A tryptophan, the only one in the chain, sits in a loop of the cysteine proteinase inhibitor 1-like protein from Impatiens glandulifera, near strands that mix charged and hydrophobic side chains. This protein is the target, and the binder is a nanobody.

Target sequence: MASQIHHHSKQFILIVLMFSLFYFTVDSTSRVGWSPISNPNKPKFVVIGKFAVSEHNTEAKTNLTFVNVVKGDIEVTDGAVTVTEYRLVIAAKDGGVVSNYKVLVSEEGEFQLRKLSYFTKL

Starting nanobody: EVQLVESGGGVVQPGGSLRLSCAASGFTLNTFVMYWYRQAAGIERELIAAILFSGGGSYVDSVKGRFTISRDNSENTMYLQMNSLRAEDTGLYYCARRDPDDDSTDGDGSKIWGQGTLVTVSS

The two are predicted to dock like this:
Amino acid sequence: MASQIHHHSKQFILIVLMFSLFYFTVDSTSRVGWSPISNPNKPKFVVIGKFAVSEHNTEAKTNLTFVNVVKGDIEVTDGAVTVTEYRLVIAAKDGGVVSNYKVLVSEEGEFQLRKLSYFTKL
Amino acid sequence: EVQLVESGGGVVQPGGSLRLSCAASGFTLNTFVMYWYRQAAGIERELIAAILFSGGGSYVDSVKGRFTISRDNSENTMYLQMNSLRAEDTGLYYCARRDPDDDSTDGDGSKIWGQGTLVTVSS
């Protein structure tokens, strides 16, 4: 009698601890802030950088030429909310002069709808 | 000055409805992805909804089918219609925008927040 009660208590404690670890893991993935990118040369980041320059040229009536992504961060909102935010420093040429720019691009859903929210020369 | 001001919170019984507002100033609301978060006592803020550039809403599973996010660009205001409210919906509700100038890796620091509006669902 006492041995079975003690065994069930240990199983209950282990189950509660495993359940707590599960909740902690799920919660931590929904609150991630900016994460640095390790390889700015990946094709995805180049595509985002080119989009930013193209949209800026249209909106500001400029003629910048994309050069490369220098560095950046991403923030992904996971679950049913499918938005990825890209904060990049990109190099672009203006009349032969290369400068760095901070840009913010948001990407929504599976159709990769993109919006340029921020573009500023550094 | 970028500011977000939430309103419309209150006390409601289970099954009831509330409509929250998020008035934006200092920027044009539809140029950013906008978010709704909530915070229950003793828990970190959780994302519940975002309004997409298409004008549609995206929701976490716990509110899908009960909550509807929308915006009125002429009033520069975002809304959260909350129906079929449950006790677990009790908390502070915040609207948020990304802050591109904040270098924090903390999820709270990467955003500009309103002050929050309290929703209490109790029988």

All structures and effects on binding described here are a prediction model's guesses, presumably reasonable but never measured. Each chain is numbered sequentially, with no antibody scheme. Every mutation is made in the binder, on the running best, which at first is the starting nanobody.

The first design changes S to R at position 58 in CDR2 and S to D at position 110 in CDR3. Neither serine has assignable contacts, because the starting nanobody cannot be placed reliably on the target. The pair is predicted to be harmful. The placement stays uncertain, so contacts offer no explanation.

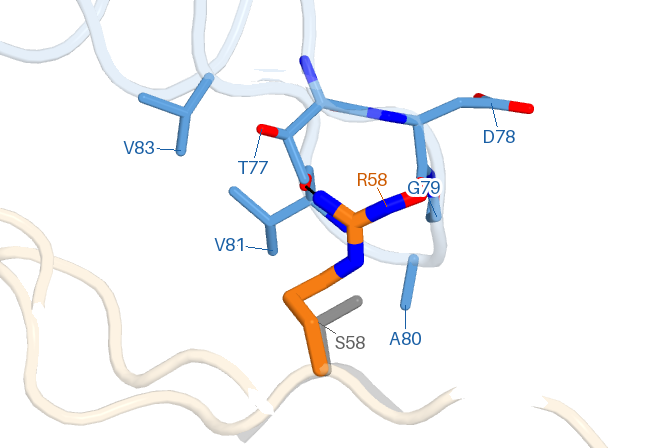
S to R at position 58 near target residues T77 to V81, with the old side chain in gray, the new one in orange and the target's residues in blue. In every panel, a dashed line is a polar contact in that particular model; some don't hold up in repeat predictions, and the text doesn't count them.

The same serine next changes alone, S to N at position 58. This mutation is expected to enhance affinity, and the design becomes the running best. The nanobody now takes a definite pose, with its N58 resting against target G79 and V81 and hydrogen bonding to the backbone of A80 and V81. A short amide probably suits this target loop because it can reach exposed peptide groups while adding little bulk.

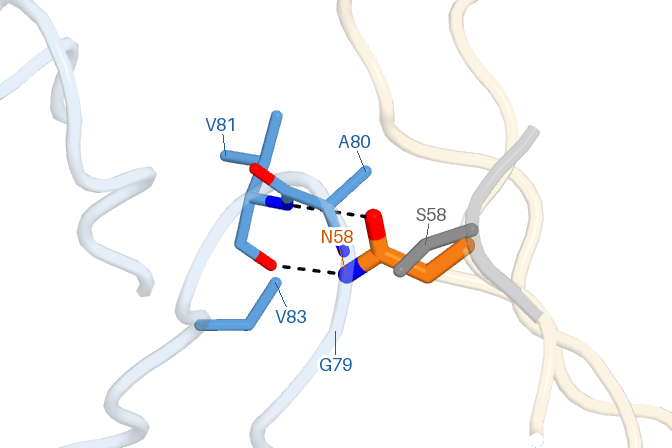
S to N at position 58, with target G79, A80, V81 and V83.

In CDR3, P to W at position 100 comes with G to S at position 109. The proline lies against target L104 and Y118 and makes a backbone hydrogen bond to K102, while the glycine has no consistent partner. Together the mutations are expected to reduce affinity. The pose becomes uncertain, perhaps because the loop needs proline's compact ring, glycine's freedom to turn, or both.

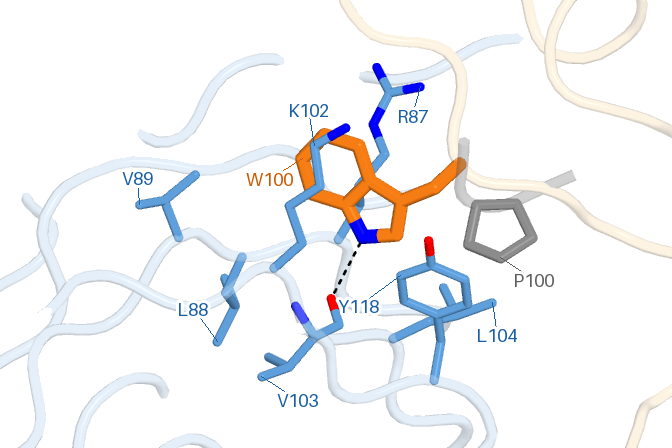
P to W at position 100, with target R87, K102, L104 and Y118.

L to K at position 52 replaces a CDR2 leucine that touches target V81 and E108. It is predicted to be very harmful, and no dependable pose remains. Although lysine might seem a partner for the glutamate, the position more likely needs a branched hydrocarbon against the valine, where a charge would be costly to bury.

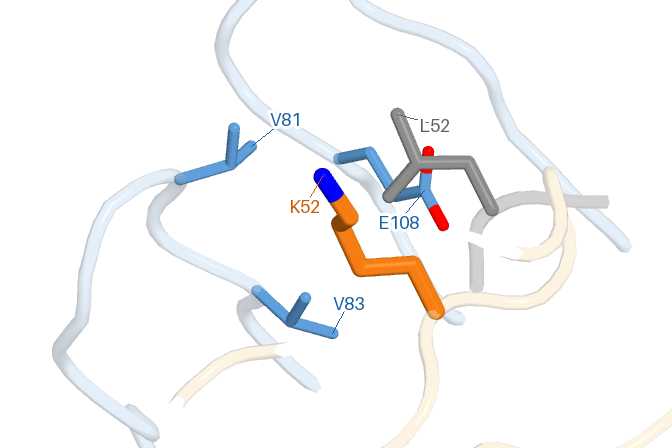
L to K at position 52, with target V81, V83 and E108.

Another design combines L to K at position 52 with F to E at position 53 and D to T at position 106. Beside the leucine, the phenylalanine lies across target S106, E108, L113, R114 and K115, and the aspartate grazes target G33 and W34. A large reduction in affinity is expected. The binder again has no settled placement, and since the lysine alone does as much, the other two mutations cannot be judged.

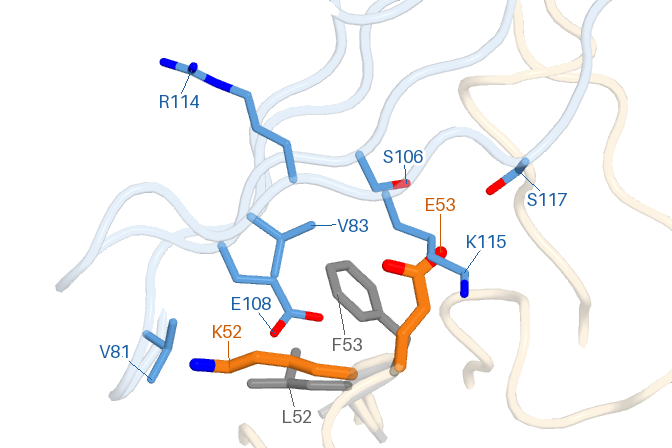
F to E at position 53 and L to K at position 52, overlaid on the earlier pose with target V81, E108, R114 and K115.

N to L at position 58 is paired with G to K at position 107. The asparagine bonds to the backbone of target A80 and V81, and the glycine brushes target G33 and E75. The prediction is that this pair is very harmful, with no clear pose. Leucine is close to asparagine in size but cannot make its hydrogen bonds, a plausible cause, though the lysine may contribute.

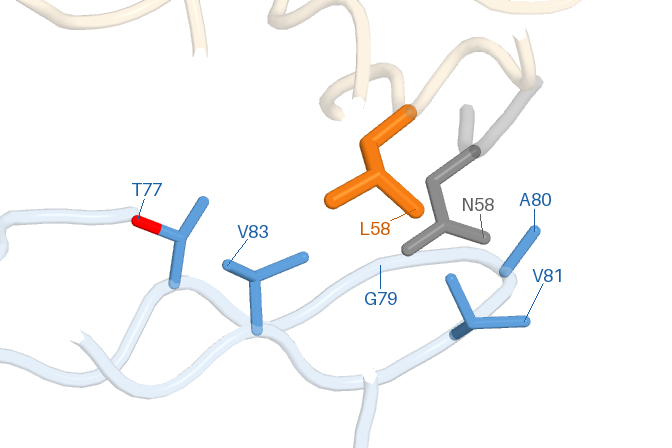
N to L at position 58, with target G79, A80 and V81.

F to M at position 53 alters only the ring that spans target S106, E108 and L113 to K115. Affinity is expected to fall sharply, and the complex loses its defined arrangement. Hydrophobicity alone seems insufficient here, as a flexible methionine probably cannot replace a broad, rigid aromatic face.

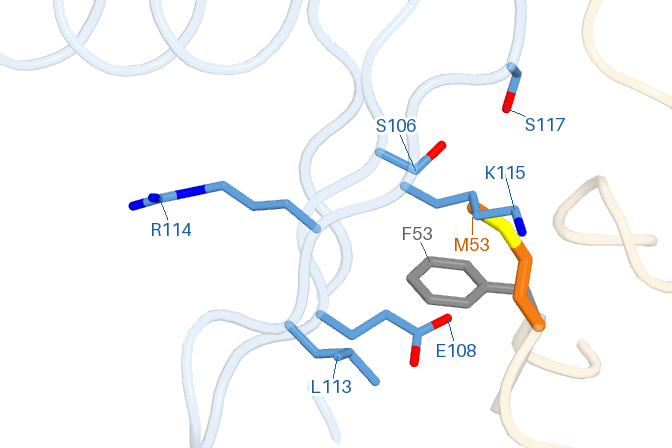
F to M at position 53, overlaid on the earlier pose with target S106, E108, L113, R114 and K115.

The next design has S to Y at position 54 and K to R at position 111. The serine hydrogen bonds to target E108, and the lysine forms a salt bridge with target E75. The combination is predicted to be harmful and leaves the pose unresolved. Since arginine keeps the charge, tyrosine's bulk is the likelier cause, but the two are not separated.

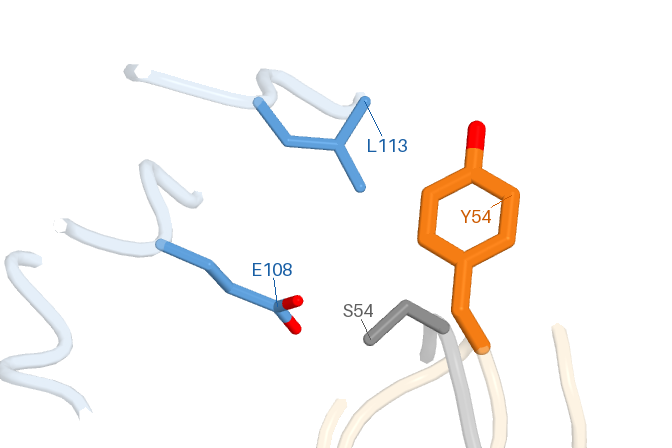
S to Y at position 54, overlaid on the earlier pose with target E108 and L113.

S to T at position 54 revisits that serine, alongside R to P at position 98. The CDR3 arginine contacts target W34 and L104 and forms salt bridges with E75 and E85. These mutations are predicted to be helpful, and both enter the running best. The threonine keeps the bond to target E108, while the proline retains only the contact with L104. Elsewhere, binder Y35 meets target T77 and binder T105 meets target W34. Proline may shape CDR3 well enough to outweigh the lost salt bridges, although the threonine could share the credit.

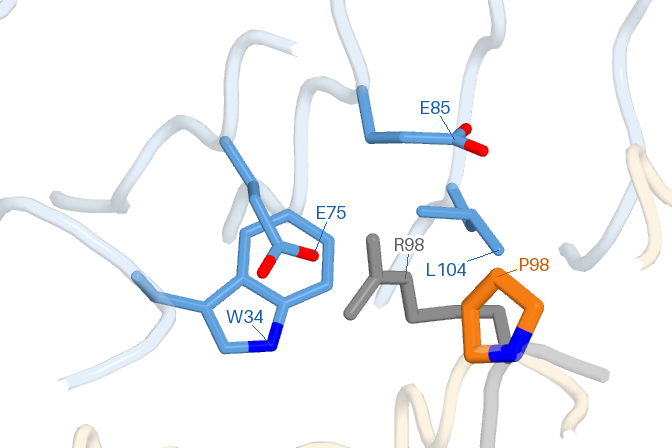
R to P at position 98, with target W34, E75, E85 and L104.

S to M at position 110 replaces a serine that touches target W34 and makes a backbone hydrogen bond to it. The mutation is predicted to be harmless but brings no gain, so it is not kept. Methionine reaches target W34, D73 and R87, and binder P100 also meets R87. However, binder S104 loses its backbone bond to target R87 and binder T105 leaves the tryptophan, so gains and losses may cancel.

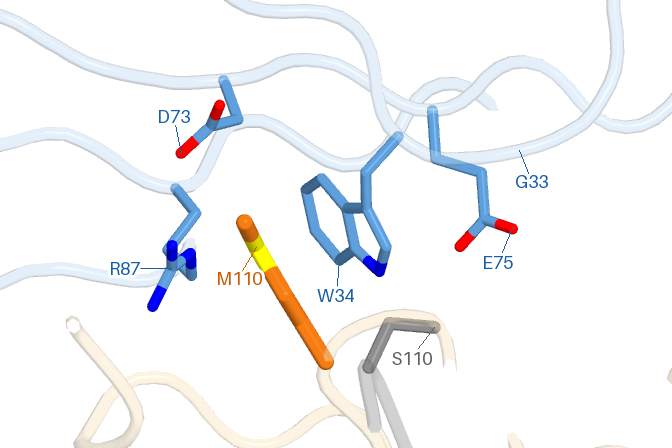
S to M at position 110, with target W34, D73, E75 and R87.

Three mutations come together: N to Q at position 30, P to L at position 100 and D to Y at position 102. The asparagine skims target K115, the proline engages target K102, L104 and Y118, and the aspartate makes a backbone bond to target R87. The set is expected to reduce affinity. In a shifted pose, the glutamine has no stable partner, the leucine keeps target L104 and Y118, and the tyrosine reaches target K71 to D73. Binder D101 loses target Y118 and binder D103 its salt bridge with target K102, which probably costs more than the new contacts supply.

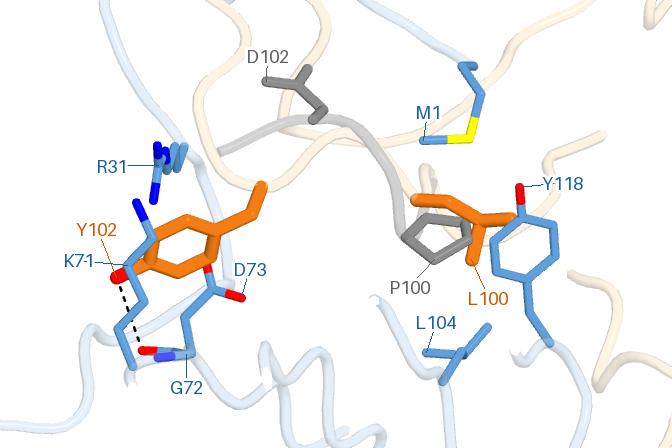
P to L at position 100 and D to Y at position 102, with target K71, G72, D73, L104 and Y118.

T to S at position 31, D to S at position 102 and G to L at position 107 all replace residues that make backbone hydrogen bonds, to target S117, R87 and V32 respectively. Enhanced affinity is expected, and this becomes the running best. Both serines keep those bonds, the leucine lightly touches target V32, G33 and E75, and binder D103 loses its salt bridge with target K102. The contacts do not explain the gain.

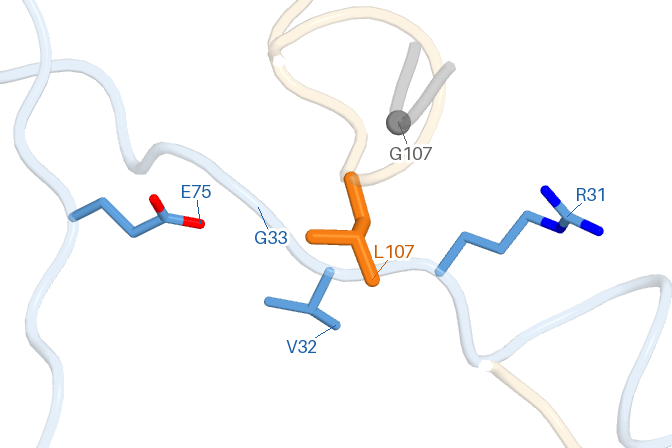
G to L at position 107, with target R31, V32, G33 and E75.

V to L at position 33 accompanies S to P at position 102. The CDR1 valine sits against target V83, and the serine holds the backbone bond to target R87. This design is predicted to be harmful. The leucine adds target E85, and the proline touches target R87 and K102 without that bond. The pose shifts, parting binder Y35 from target T77 and binder E44 from target R31. Either extra bulk or a stiffer loop could displace the binder.

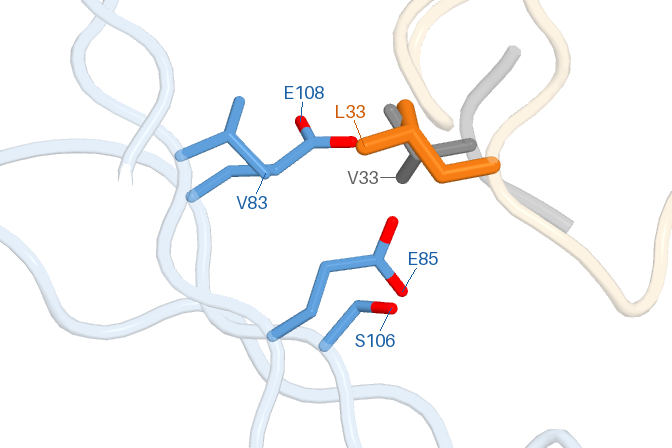
V to L at position 33, with target V83, E85, S106 and E108.

S to T at position 31 restores the original residue at the backbone bond to target S117, while K to N at position 111 removes the lysine paired with target E75. The two are expected to enhance affinity and are carried forward. The threonine keeps its bond, and in a shifted pose target R31 gives up binder E44 to hydrogen bond with binder N111 and Y37 and lie against Y35. Binder Y35 also gains a hydrogen bond to target T77. This enclosure of the arginine probably accounts for the gain, though neither mutation is tested alone.

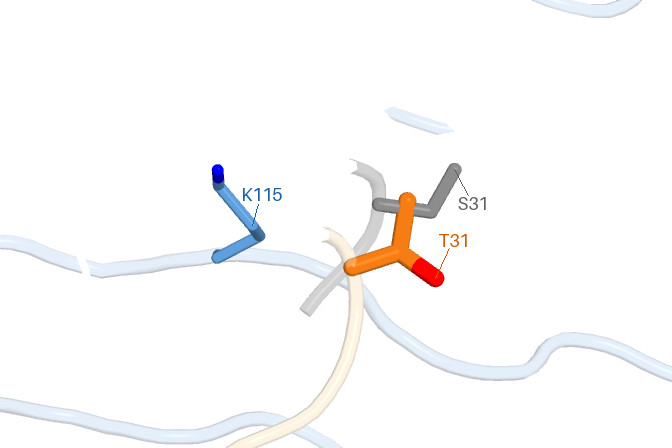
S to T at position 31, with target K115.

N to W at position 30 is tried with S to I at position 110. The asparagine now makes a backbone bond to target K115, and the serine only grazes target W34 and R87. The mutations are predicted to be very harmful, and the binder can no longer be placed with confidence. The earlier tolerance of methionine at position 110 casts some suspicion on the tryptophan, but branched isoleucine in the altered pose could also interfere.

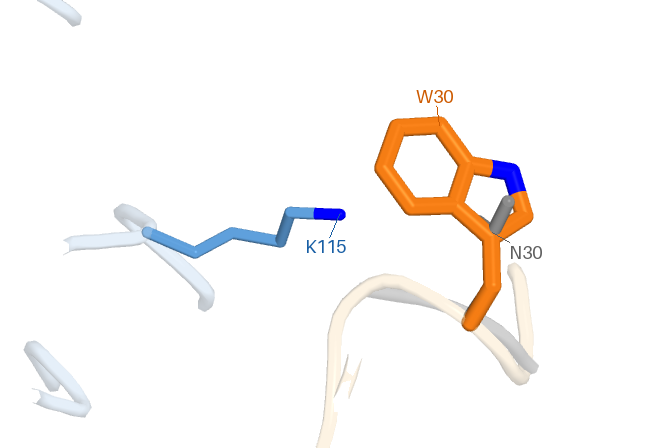
N to W at position 30, overlaid on the earlier pose with target K115.

One design alters each CDR, with F to E at position 32, Y to N at position 59 and S to L at position 110. The phenylalanine covers target L104 and S117, the tyrosine pairs backbone to backbone with target T29, and the serine skirts target W34 and R87. Affinity is expected to be greatly reduced, and no reliable pose emerges. A carboxylate facing target L104 is one plausible cause among the three changes.

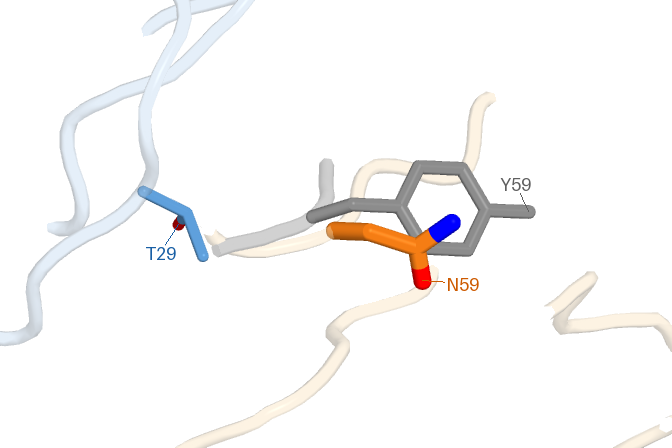
Y to N at position 59, overlaid on the earlier pose with target T29.

Within CDR3, P to D at position 98 joins T to E at position 105 and N to Y at position 111. The proline lightly contacts target R31, E85 and L104, the threonine leans on target W34, and the asparagine bonds to target R31. The predicted effect is very harmful. The aspartate forms a salt bridge with target R31 and the tyrosine bonds to R31 and E75. Yet the aspartate also lies near target E75 and E85, and the glutamate near target D73. Repulsion between like charges probably outweighs the new bonds, and binder V33 and Y35 lose their hold on target V83 and T77.

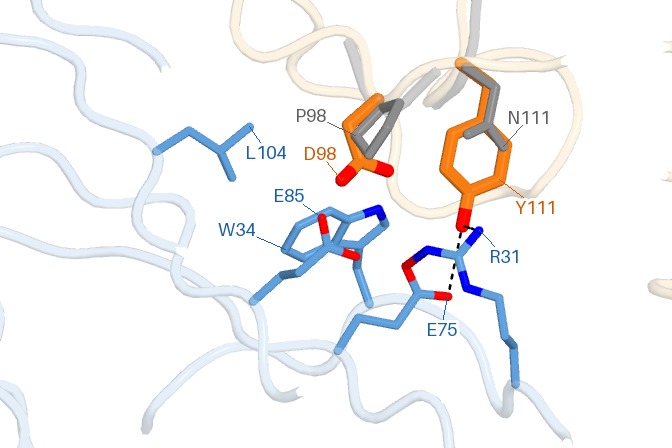
P to D at position 98 and N to Y at position 111, with target R31, W34, E75 and E85.

Y to Q at position 35 is combined with D to K at position 101 and S to A at position 104. The tyrosine touches target R31 and bonds to T77 and E85, the aspartate bonds to target Y118, and the serine makes a backbone bond to target R87. This set is expected to reduce affinity greatly. The alanine finds target W34, P36 and D73, but the glutamine hardly reaches T77, and the lysine touches Y118 without a hydrogen bond. Binder Y37 also loses target R31, suggesting that the polar network around the arginine comes apart.

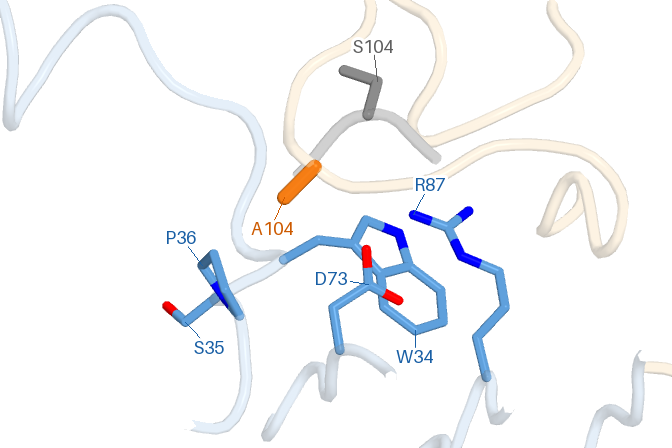
S to A at position 104, with target W34, P36, D73 and R87.

The best design overall is the one that introduces N111. It differs from the start by T54, N58, P98, S102, L107 and N111, has a confidently modelled interface, and is expected to have much greater affinity.

Final nanobody: EVQLVESGGGVVQPGGSLRLSCAASGFTLNTFVMYWYRQAAGIERELIAAILFTGGGNYVDSVKGRFTISRDNSENTMYLQMNSLRAEDTGLYYCARPDPDSDSTDLDGSNIWGQGTLVTVSS

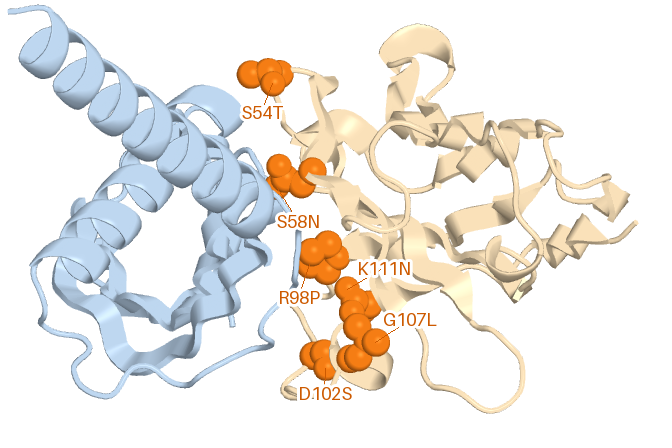
The whole final complex, with the target in pale blue, the binder in pale orange and the side chains that differ from the start as orange spheres.

Against this target, the predictions favor a binder that lays hydrophobic side chains on the strands and offers neutral polar groups to the loops. The clearest evidence, from single mutations, lies in CDR2. Position 52 favors leucine against target V81, position 53 an aromatic ring across target S106, E108 and K115, and position 58 a short amide for the backbone of target A80 and V81.

The other preferences rest on contacts and combined mutations. Binder F32, V33 and P100 cover target L104, V83 and Y118, while binder Y35, Y37 and N111 surround target R31 with ring surface and hydrogen bonds. In CDR3, the favored design has proline at position 98, aspartates at 101 and 103 for target Y118 and K102, serines at 102 and 104 making backbone bonds to target R87, and threonine at 105 against target W34.

The predictions disfavor a positive charge at position 52 and the loss of the ring at 53. Less certainly, they disfavor added bulk at positions 30, 33 and 100, a large ring at 54, and acidic residues at 98 and 105, where the target's own D73, E75 and E85 lie close.